# Fitting a minibinder to a tail assembly chaperone

The surface covered by this binder ran from a loop rich in methionine, across a largely nonpolar stretch of helix, to an acidic edge. It belonged to a tail assembly chaperone from Staphylococcus, and the sequence used may represent just one domain.

The target sequence: MEIKFNGKEYELSFGFKFMNDIDKKLGMEMNQLTMGQGISMLVPNLQEANPVAIGHTILAATSHHKKAPKTDEEISEVLDQVAEEQGYESFAEDVLKELGKRSMTQSLVPKEYRQAKKAAEKK

The binder, 91 residues long, laid two helices against that surface.

Its starting sequence: SLQEKYESLVRRTENFLMVSQQLVDTFLRMSGQVLNQIAEAKRSGASKERIEELERMLEDVIRQFNERVELNRYPLNRLEKTAREIAEEAS

Structure prediction before any mutation:
């Protein structure tokens, strides 16, 4: 899945860098030790389509691109575009489904977002 | 259906409360660790600068907790609104 910013599309990445960025932003940490709770905090906020949580998701999921949106104003522009083109509820559901596809994050989202593909592949 | 909406609300509320409990538990563990370090530093005669560093660490843990509590206000309000909508539909 992707977002548009400055006439360019940026693919969202939900890998280790995303998880680490979210844990630093939304998780509790002391010294360099994170408690790994940022994704847990993000999930109920996405389920309720909190624009702030969607903004944090976009920032973290595009942070590997140098020209991706970074400032509050830039993220606000992308959020307006997401609301207009897809809506916050639909976008947040897509994020939750992406997290449900990955072995690293699937246990952190409710079962309704997890892919049935793993069951079919195990037969 | 109204039953499906109610069951969805229950699941979302339960997940929210579980995550909220984890936040409180993490706060208590982290703040407790720093408080123990402050007590130990005082017993061992550590410098004023070391004790002040630990006290700033405690303040930072409290600040982080308060910010996460503020973030949780939005989903709590949305769950409450959904509950009211279901109650109105059921009447």
């Amino acid at each position: 899945m992707e977002i548009k910013f400055n006439g360019k599309e940026y693919e969202l990445s939900f890998g280790f860098k995303f998880m680490n960025d979210i844990d630093k932003k939304l998780g509790m940490e002391m010294n360099q030790l994170t408690m790994g709770q940022g994704i847990s905090m993000l999930v109920p906020n996405l389920q309720e389509a909190n624009p702030v949580a969607i903004g944090h998701t976009i920032l973290a999921a595009t942070s590997h691109h140098k020209k991706a949106p970074k400032t509050d104003e830039e993220i606000s522009e992308v959020l307006d575009q997401v609301a207009e083109e897809q809506g916050y509820e639909s976008f947040a559901e897509d994020v939750l489904k992406e997290l449900g596809k990955r072995s690293m994050t699937q246990s952190l989202v409710p079962k309704e977002y997890r892919q049935a593909k793993k069951a079919a592949e195990k037969k | 259906s109204l039953q499906e909406k109610y069951e969805s609300l229950v699941r979302r509320t339960e997940n929210f409360l579980m995550v909220s409990q984890q936040l409180v538990d993490t706060f208590l563990r982290m703040s407790g660790q720093v408080l123990n370090q402050i007590a130990e530093a005082k017993r061992s005669g550590a410098s004023k600068e070391r004790i002040e560093e630990l006290e700033r660490m405690l303040e930072d843990v409290i600040r982080q907790f308060n910010e996460r509590v503020e973030l949780n206000r939005y989903p709590l309000n949305r769950l409450e609104k959904t509950a009211r909508e279901i109650a109105e539909e059921a009447s």

Every structure here was computed, and every change in binding was a prediction rather than a measurement. A script chose the substitutions, and each variant was compared with its parent, the best design up to that point.

## Arginine in place of Leu79

Computed binding fell sharply with this substitution. Leu79, on the binder's second helix, had rested against the target's Glu48. Arginine might seem a natural partner for glutamate, but the variant could not be placed reliably on the target, leaving no new contacts to interpret. Leucine stayed.

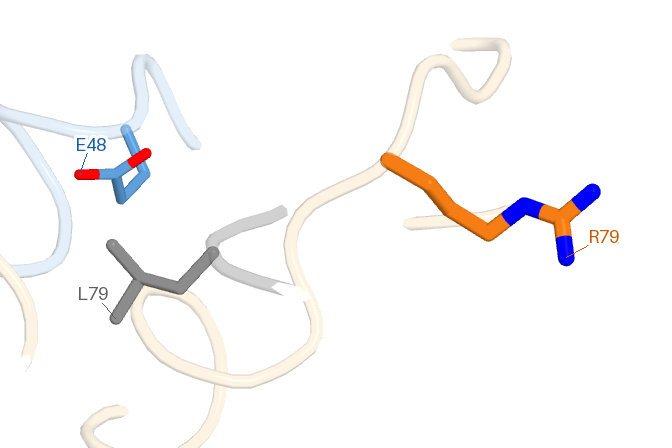
Arginine in place of Leu79, overlaid on the parent's pose near target Glu48, with the old side chain gray, the new one orange and the target blue. Dashes in these pictures mark polar contacts in a single prediction; a bond that most other predictions lack is treated as absent in the text.

## Glutamine in place of Asn72

The modelled interaction was essentially unchanged, so the parent was kept. From the second helix, Asn72 had only grazed the target's Met41 and Asn45. The longer glutamine settled against Met41, while contacts elsewhere came and went, perhaps cancelling out.

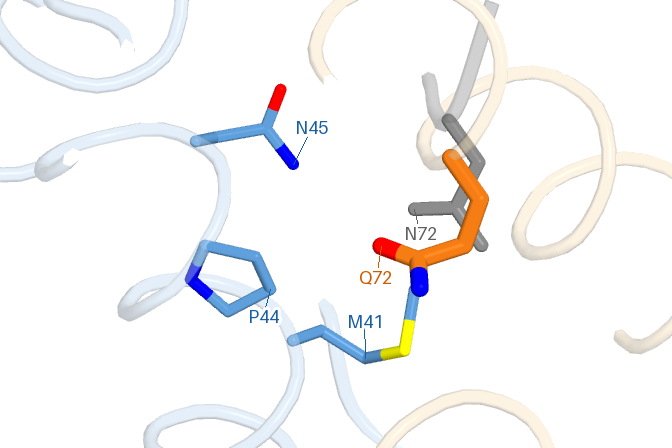
Glutamine in place of Asn72, beside target Met41, Pro44 and Asn45.

## Histidine in place of Leu71 and lysine in place of Asn72

This pair made the modelled interaction far weaker and was dropped. The binder's Leu71 had lain against target Asn45 and Val52, and the variant had no dependable bound arrangement. Burying polar or charged groups there may have been costly, though neither substitution was tested alone.

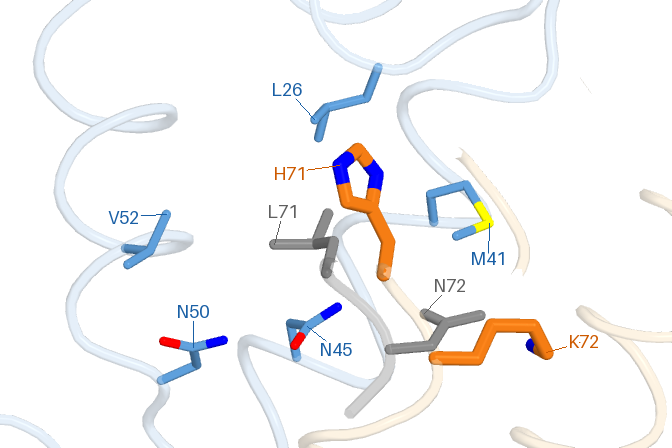
Histidine and lysine in place of Leu71 and Asn72, near target Met41, Asn45 and Val52.

## Proline in place of Leu23, methionine in place of Phe27 and phenylalanine in place of Met30

Computed binding went down steeply, and the parent stood. All three original residues, on the first helix, had touched the target's Met28; afterwards only position 27 did. Proline also lacks the backbone hydrogen that a helix uses for bonding, so both shape and packing may have suffered.

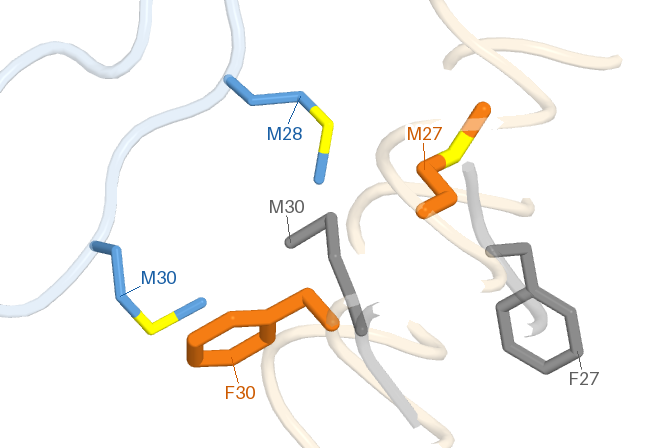
Methionine and phenylalanine in place of binder Phe27 and Met30, near target Met28 and Met30, with the parent overlaid on the new pose.

## Tyrosine in place of Arg68 and methionine in place of Asn72

The result was a much weaker modelled interaction, and neither substitution was kept. On the second helix, Arg68 had hydrogen-bonded to the backbone of target Lys25, Leu26 and Gly27. Tyrosine bonded to Leu26, Gly27 and Met28, and the new methionine met target Met41 and Pro44. Those contacts looked reasonable, but the binder's Phe16 and Leu23 lost packing, suggesting a cost to the first helix.

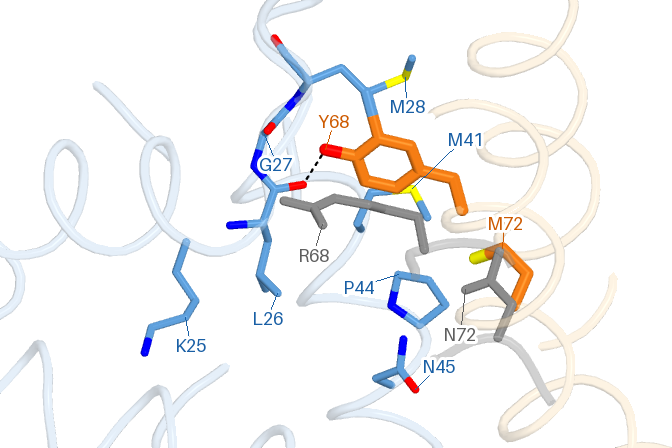
Tyrosine and methionine in place of Arg68 and Asn72, with target Lys25 through Met28, Met41 and Pro44.

## Phenylalanine in place of Arg11, lysine in place of Arg29 and arginine in place of Met30

Computed binding declined, and the variant was set aside. Phenylalanine reached target Pro110, and position 29 had no lasting contact either way. The binder's Met30 had nestled among the target's loop methionines, whereas arginine touched only target Met30. A charge may have suited that oily patch poorly.

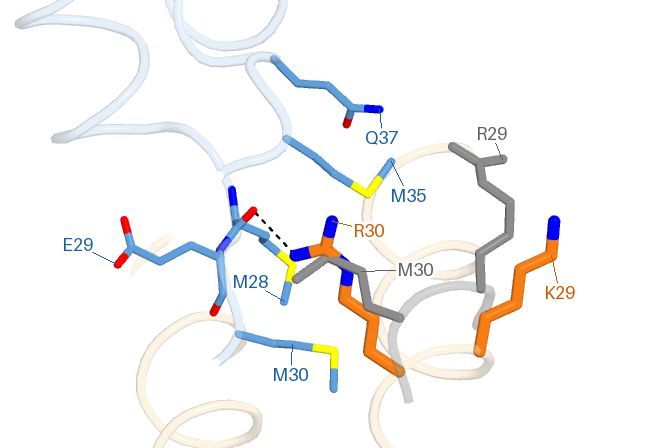
Lysine and arginine in place of binder Arg29 and Met30, near target Met28, Met30 and Met35.

## Phenylalanine in place of Leu71

The modelled interaction got stronger, and this variant became the parent. The ring kept leucine's contacts with target Asn45 and Val52 and added Leu26, Ala53 and His56. In this parent, the larger nonpolar side chain apparently filled the site better.

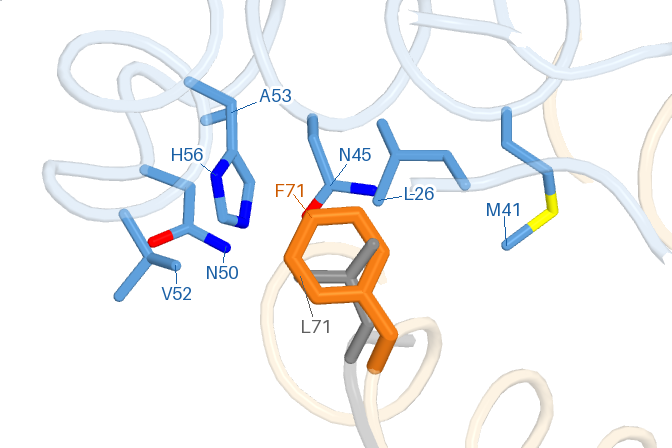
Phenylalanine in place of Leu71, among target Leu26, Asn45, Val52, Ala53 and His56.

## Alanine in place of both Val34 and Pro75

Computed binding rose, and both alanines were carried forward. Position 34 gave up a marginal contact, while position 75 still lay against target Asn45 and Glu48. Nearby, the binder's Asn72 gained a hydrogen bond to target Asn45, and the backbone of Phe71 gained one to target Asn50. Removing proline may have let the second helix seat better, although the two effects were not separated.

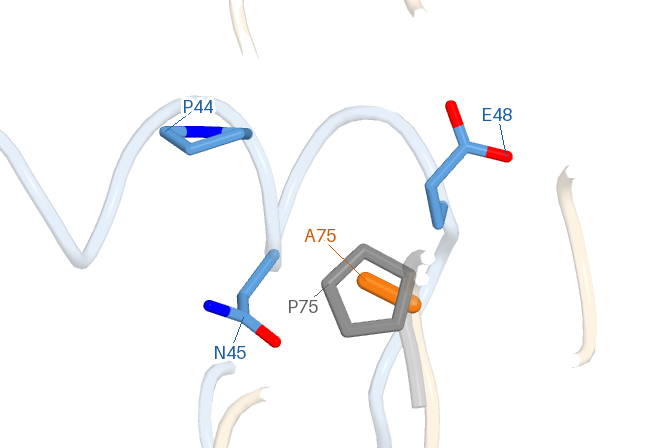
Alanine in place of Pro75, beside target Pro44, Asn45 and Glu48.

## Serine in place of Val19, histidine in place of Met57 and glutamine in place of Phe71

Together these weakened the modelled interaction greatly and were discarded. Val19 had covered target Ser40, Met41 and Pro44, Met57 had touched target Met30, and Phe71 had filled the site around target Val52. No trustworthy complex emerged, plausibly because three nonpolar contact points turned polar at once.

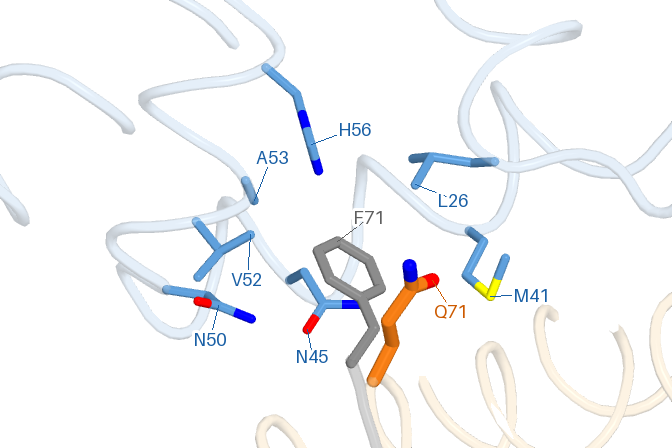
Glutamine in place of Phe71, overlaid on the parent's pose near target Leu26, Met41 and Val52.

## Tyrosine in place of Arg12, aspartate in place of Gln33 and threonine in place of Arg78

A large drop in computed binding left the parent in place. Arg12 and Arg78 had formed salt bridges with target Glu48 and Glu89, respectively, and Gln33 had touched target Met30. The variant's position on the target was uncertain, but losing two positive charges at the acidic edge probably contributed.

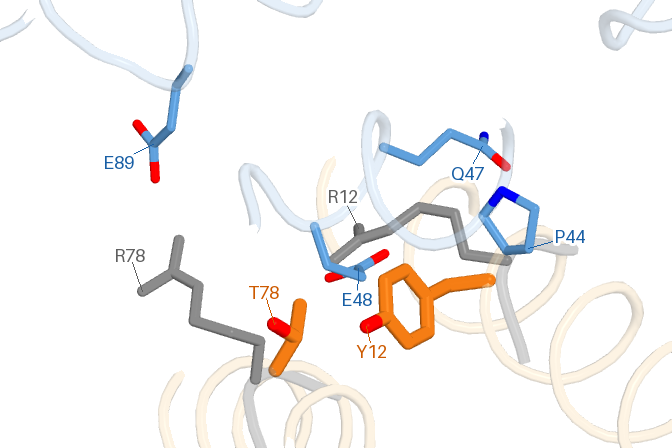
Tyrosine and threonine in place of Arg12 and Arg78, overlaid on the parent's pose near target Glu48 and Glu89.

## Tryptophan in place of Asn15, tyrosine in place of Phe27 and lysine in place of Arg68

Computed binding went up, and all three entered the parent. On the first helix, tryptophan traded a hydrogen bond to target Gln47 for packing against Pro44, Leu108, Val109 and Pro110. Tyrosine stayed on target Met28, while lysine lay along the target's loop without arginine's backbone hydrogen bonds. Tryptophan's broad nonpolar contact offered a plausible explanation, but no variant isolated it.

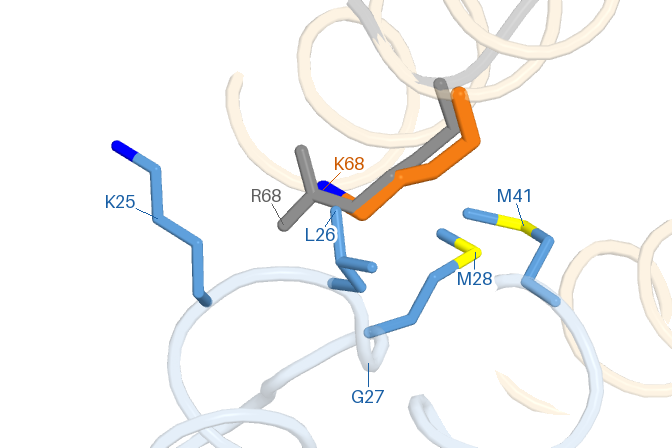
Lysine in place of Arg68, beside target Lys25 through Met28 and Met41.

## Phenylalanine in place of Tyr74, leucine in place of Arg78 and tyrosine in place of Leu79

Here the modelled interaction weakened, and the parent was retained. All three new side chains touched target Glu48, but the salt bridge to Glu89 disappeared, and the binder's Trp15, Phe71 and Ala75 each lost a contact. Packing seemed a poor exchange for charge pairing.

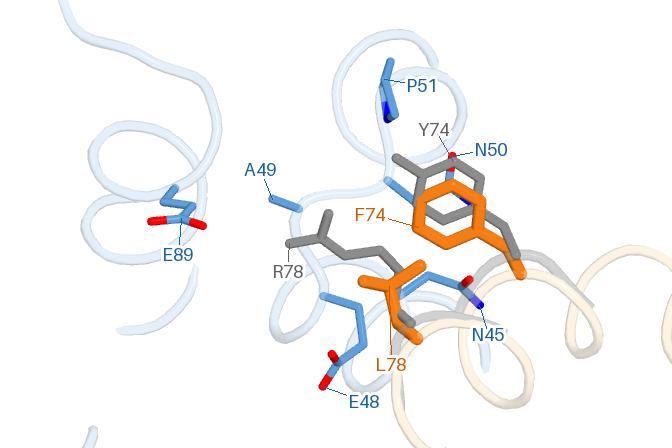
Phenylalanine and leucine in place of Tyr74 and Arg78, near target Glu48, Asn50, Pro51 and Glu89.

## Tyrosine in place of Arg78

This single substitution lowered computed binding, so arginine stayed. Tyrosine preserved the packing against target Glu48 but could not form the salt bridge to Glu89. That was the most direct evidence that a positive charge mattered here.

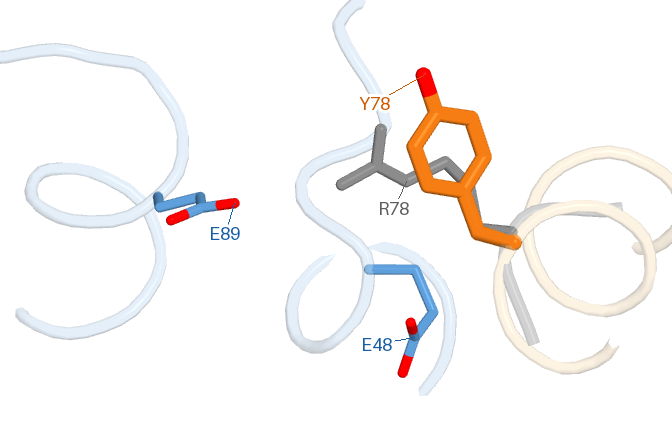
Tyrosine in place of Arg78, with target Glu48 and Glu89.

## Phenylalanine in place of Leu23

Computed binding held about level, and leucine remained. Both side chains lay against target Met28 and Met41, so the ring seemed to be tolerated without finding any new partner.

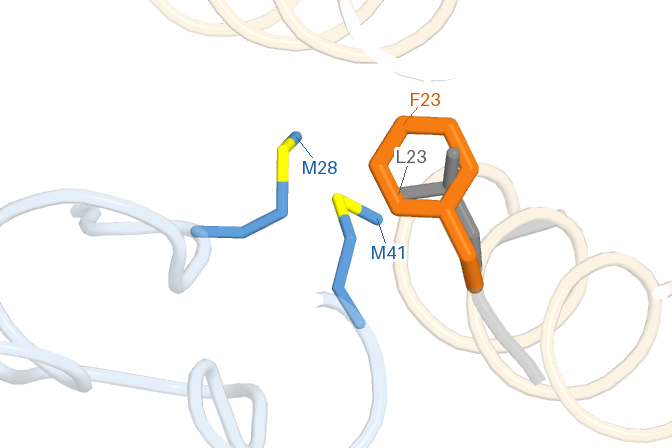
Phenylalanine in place of Leu23, beside target Met28 and Met41.

## Lysine in place of both Arg11 and Arg12

The modelled interaction got weaker, and the arginines were kept. Lys12 maintained the salt bridge to target Glu48, but Lys11 lost the one this parent made to target Glu112. Several contacts elsewhere shifted too. Charge alone was apparently insufficient, and arginine's reach and broader charged group may have helped.

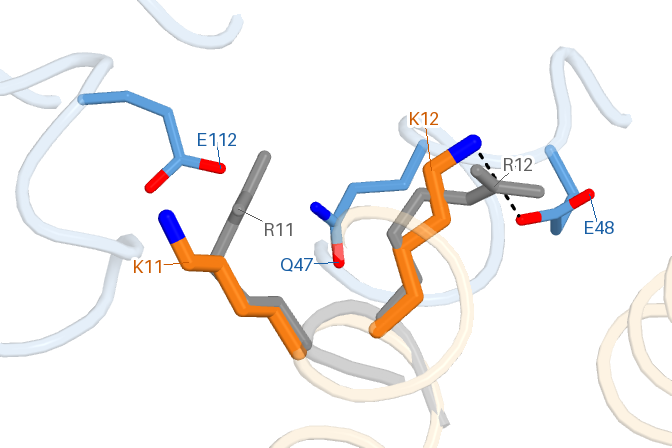
Lysines in place of Arg11 and Arg12, near target Gln47, Glu48 and Glu112.

## Leucine in place of Val61, valine in place of Tyr74 and arginine in place of Leu79

Computed binding dropped far below that of the parent, which stayed. This time Arg79 did form a salt bridge with target Glu48. However, position 61 loosened from target Met30, and position 74 gave up its packing against target Asn50 and Pro51. Those losses may have hurt, as may the arginine itself, given its earlier result alone.

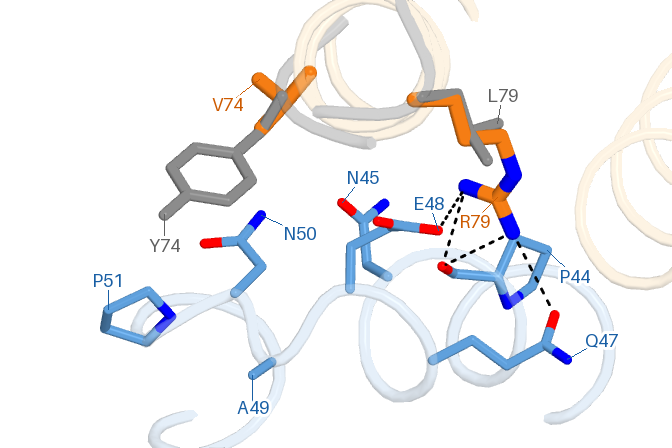
Valine and arginine in place of Tyr74 and Leu79, near target Gln47, Glu48, Asn50 and Pro51.

## Leucine in place of Phe71

Restoring leucine made little difference to the modelled interaction, and phenylalanine was retained. Leucine lost target Met41 and Ala53 but still touched Leu26 and made the backbone hydrogen bond to Asn50, both absent at the start. The intervening substitutions may have reduced the ring's earlier advantage.

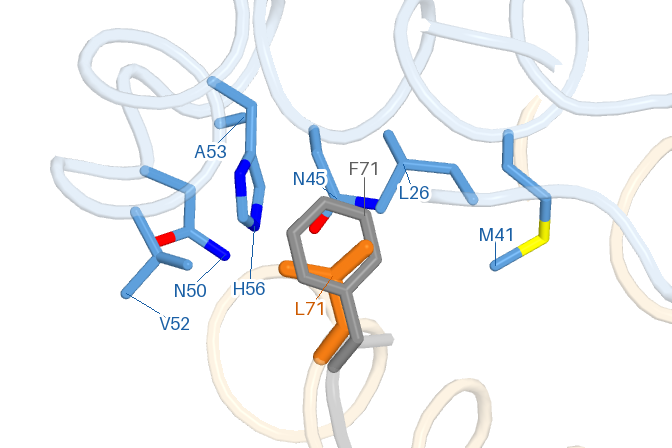
Leucine in place of Phe71, among target Leu26, Met41, Asn50, Val52 and Ala53.

## Leucine in place of Val19

One extra carbon sent computed binding sharply down, and valine stayed. Leucine still met target Ser40 and Pro44 but lost Met41. That modest change hardly explained so large an effect, though the site may have been too tight for a longer side chain.

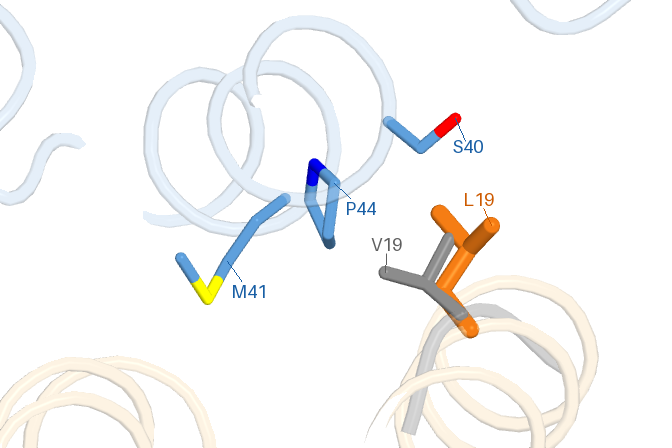
Leucine in place of Val19, beside target Ser40, Met41 and Pro44.

## The final design and what the predictions favored

The best design carried tryptophan in place of Asn15, tyrosine in place of Phe27, lysine in place of Arg68, phenylalanine in place of Leu71, and alanine in place of Val34 and Pro75. Its computed binding was far above that of the starting design, and its interface was predicted with confidence.

The final sequence: SLQEKYESLVRRTEWFLMVSQQLVDTYLRMSGQALNQIAEAKRSGASKERIEELERMLEDVIRQFNEKVEFNRYALNRLEKTAREIAEEAS

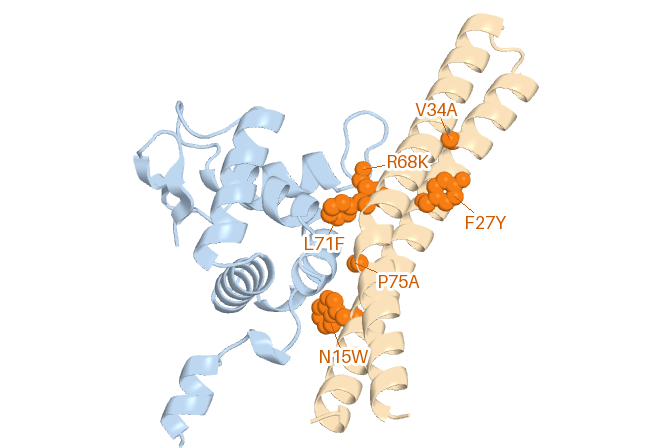
The final complex, with the target pale blue, the binder pale orange and the side chains that differ from the start as orange spheres.

The predictions favored a binder with a mostly nonpolar face. Binder positions 23, 27, 30, 57, 61 and 65 covered the target's methionine loop with hydrophobic or aromatic side chains. Against the target's helices, valine suited position 19, and phenylalanine suited 71, where leucine eventually did about as well. Tryptophan at 15 and alanine at 75 were each favored as part of a group. Beside that face, arginines at 11, 12 and 78 paired with target Glu112, Glu48 and Glu89.

The predictions argued against leucine at binder position 19, arginine at 79 and losing the charge at 78. Less directly, through combined substitutions, they also discouraged proline within the contacting helices, polar groups on the nonpolar patches, and lysines at 11 and 12.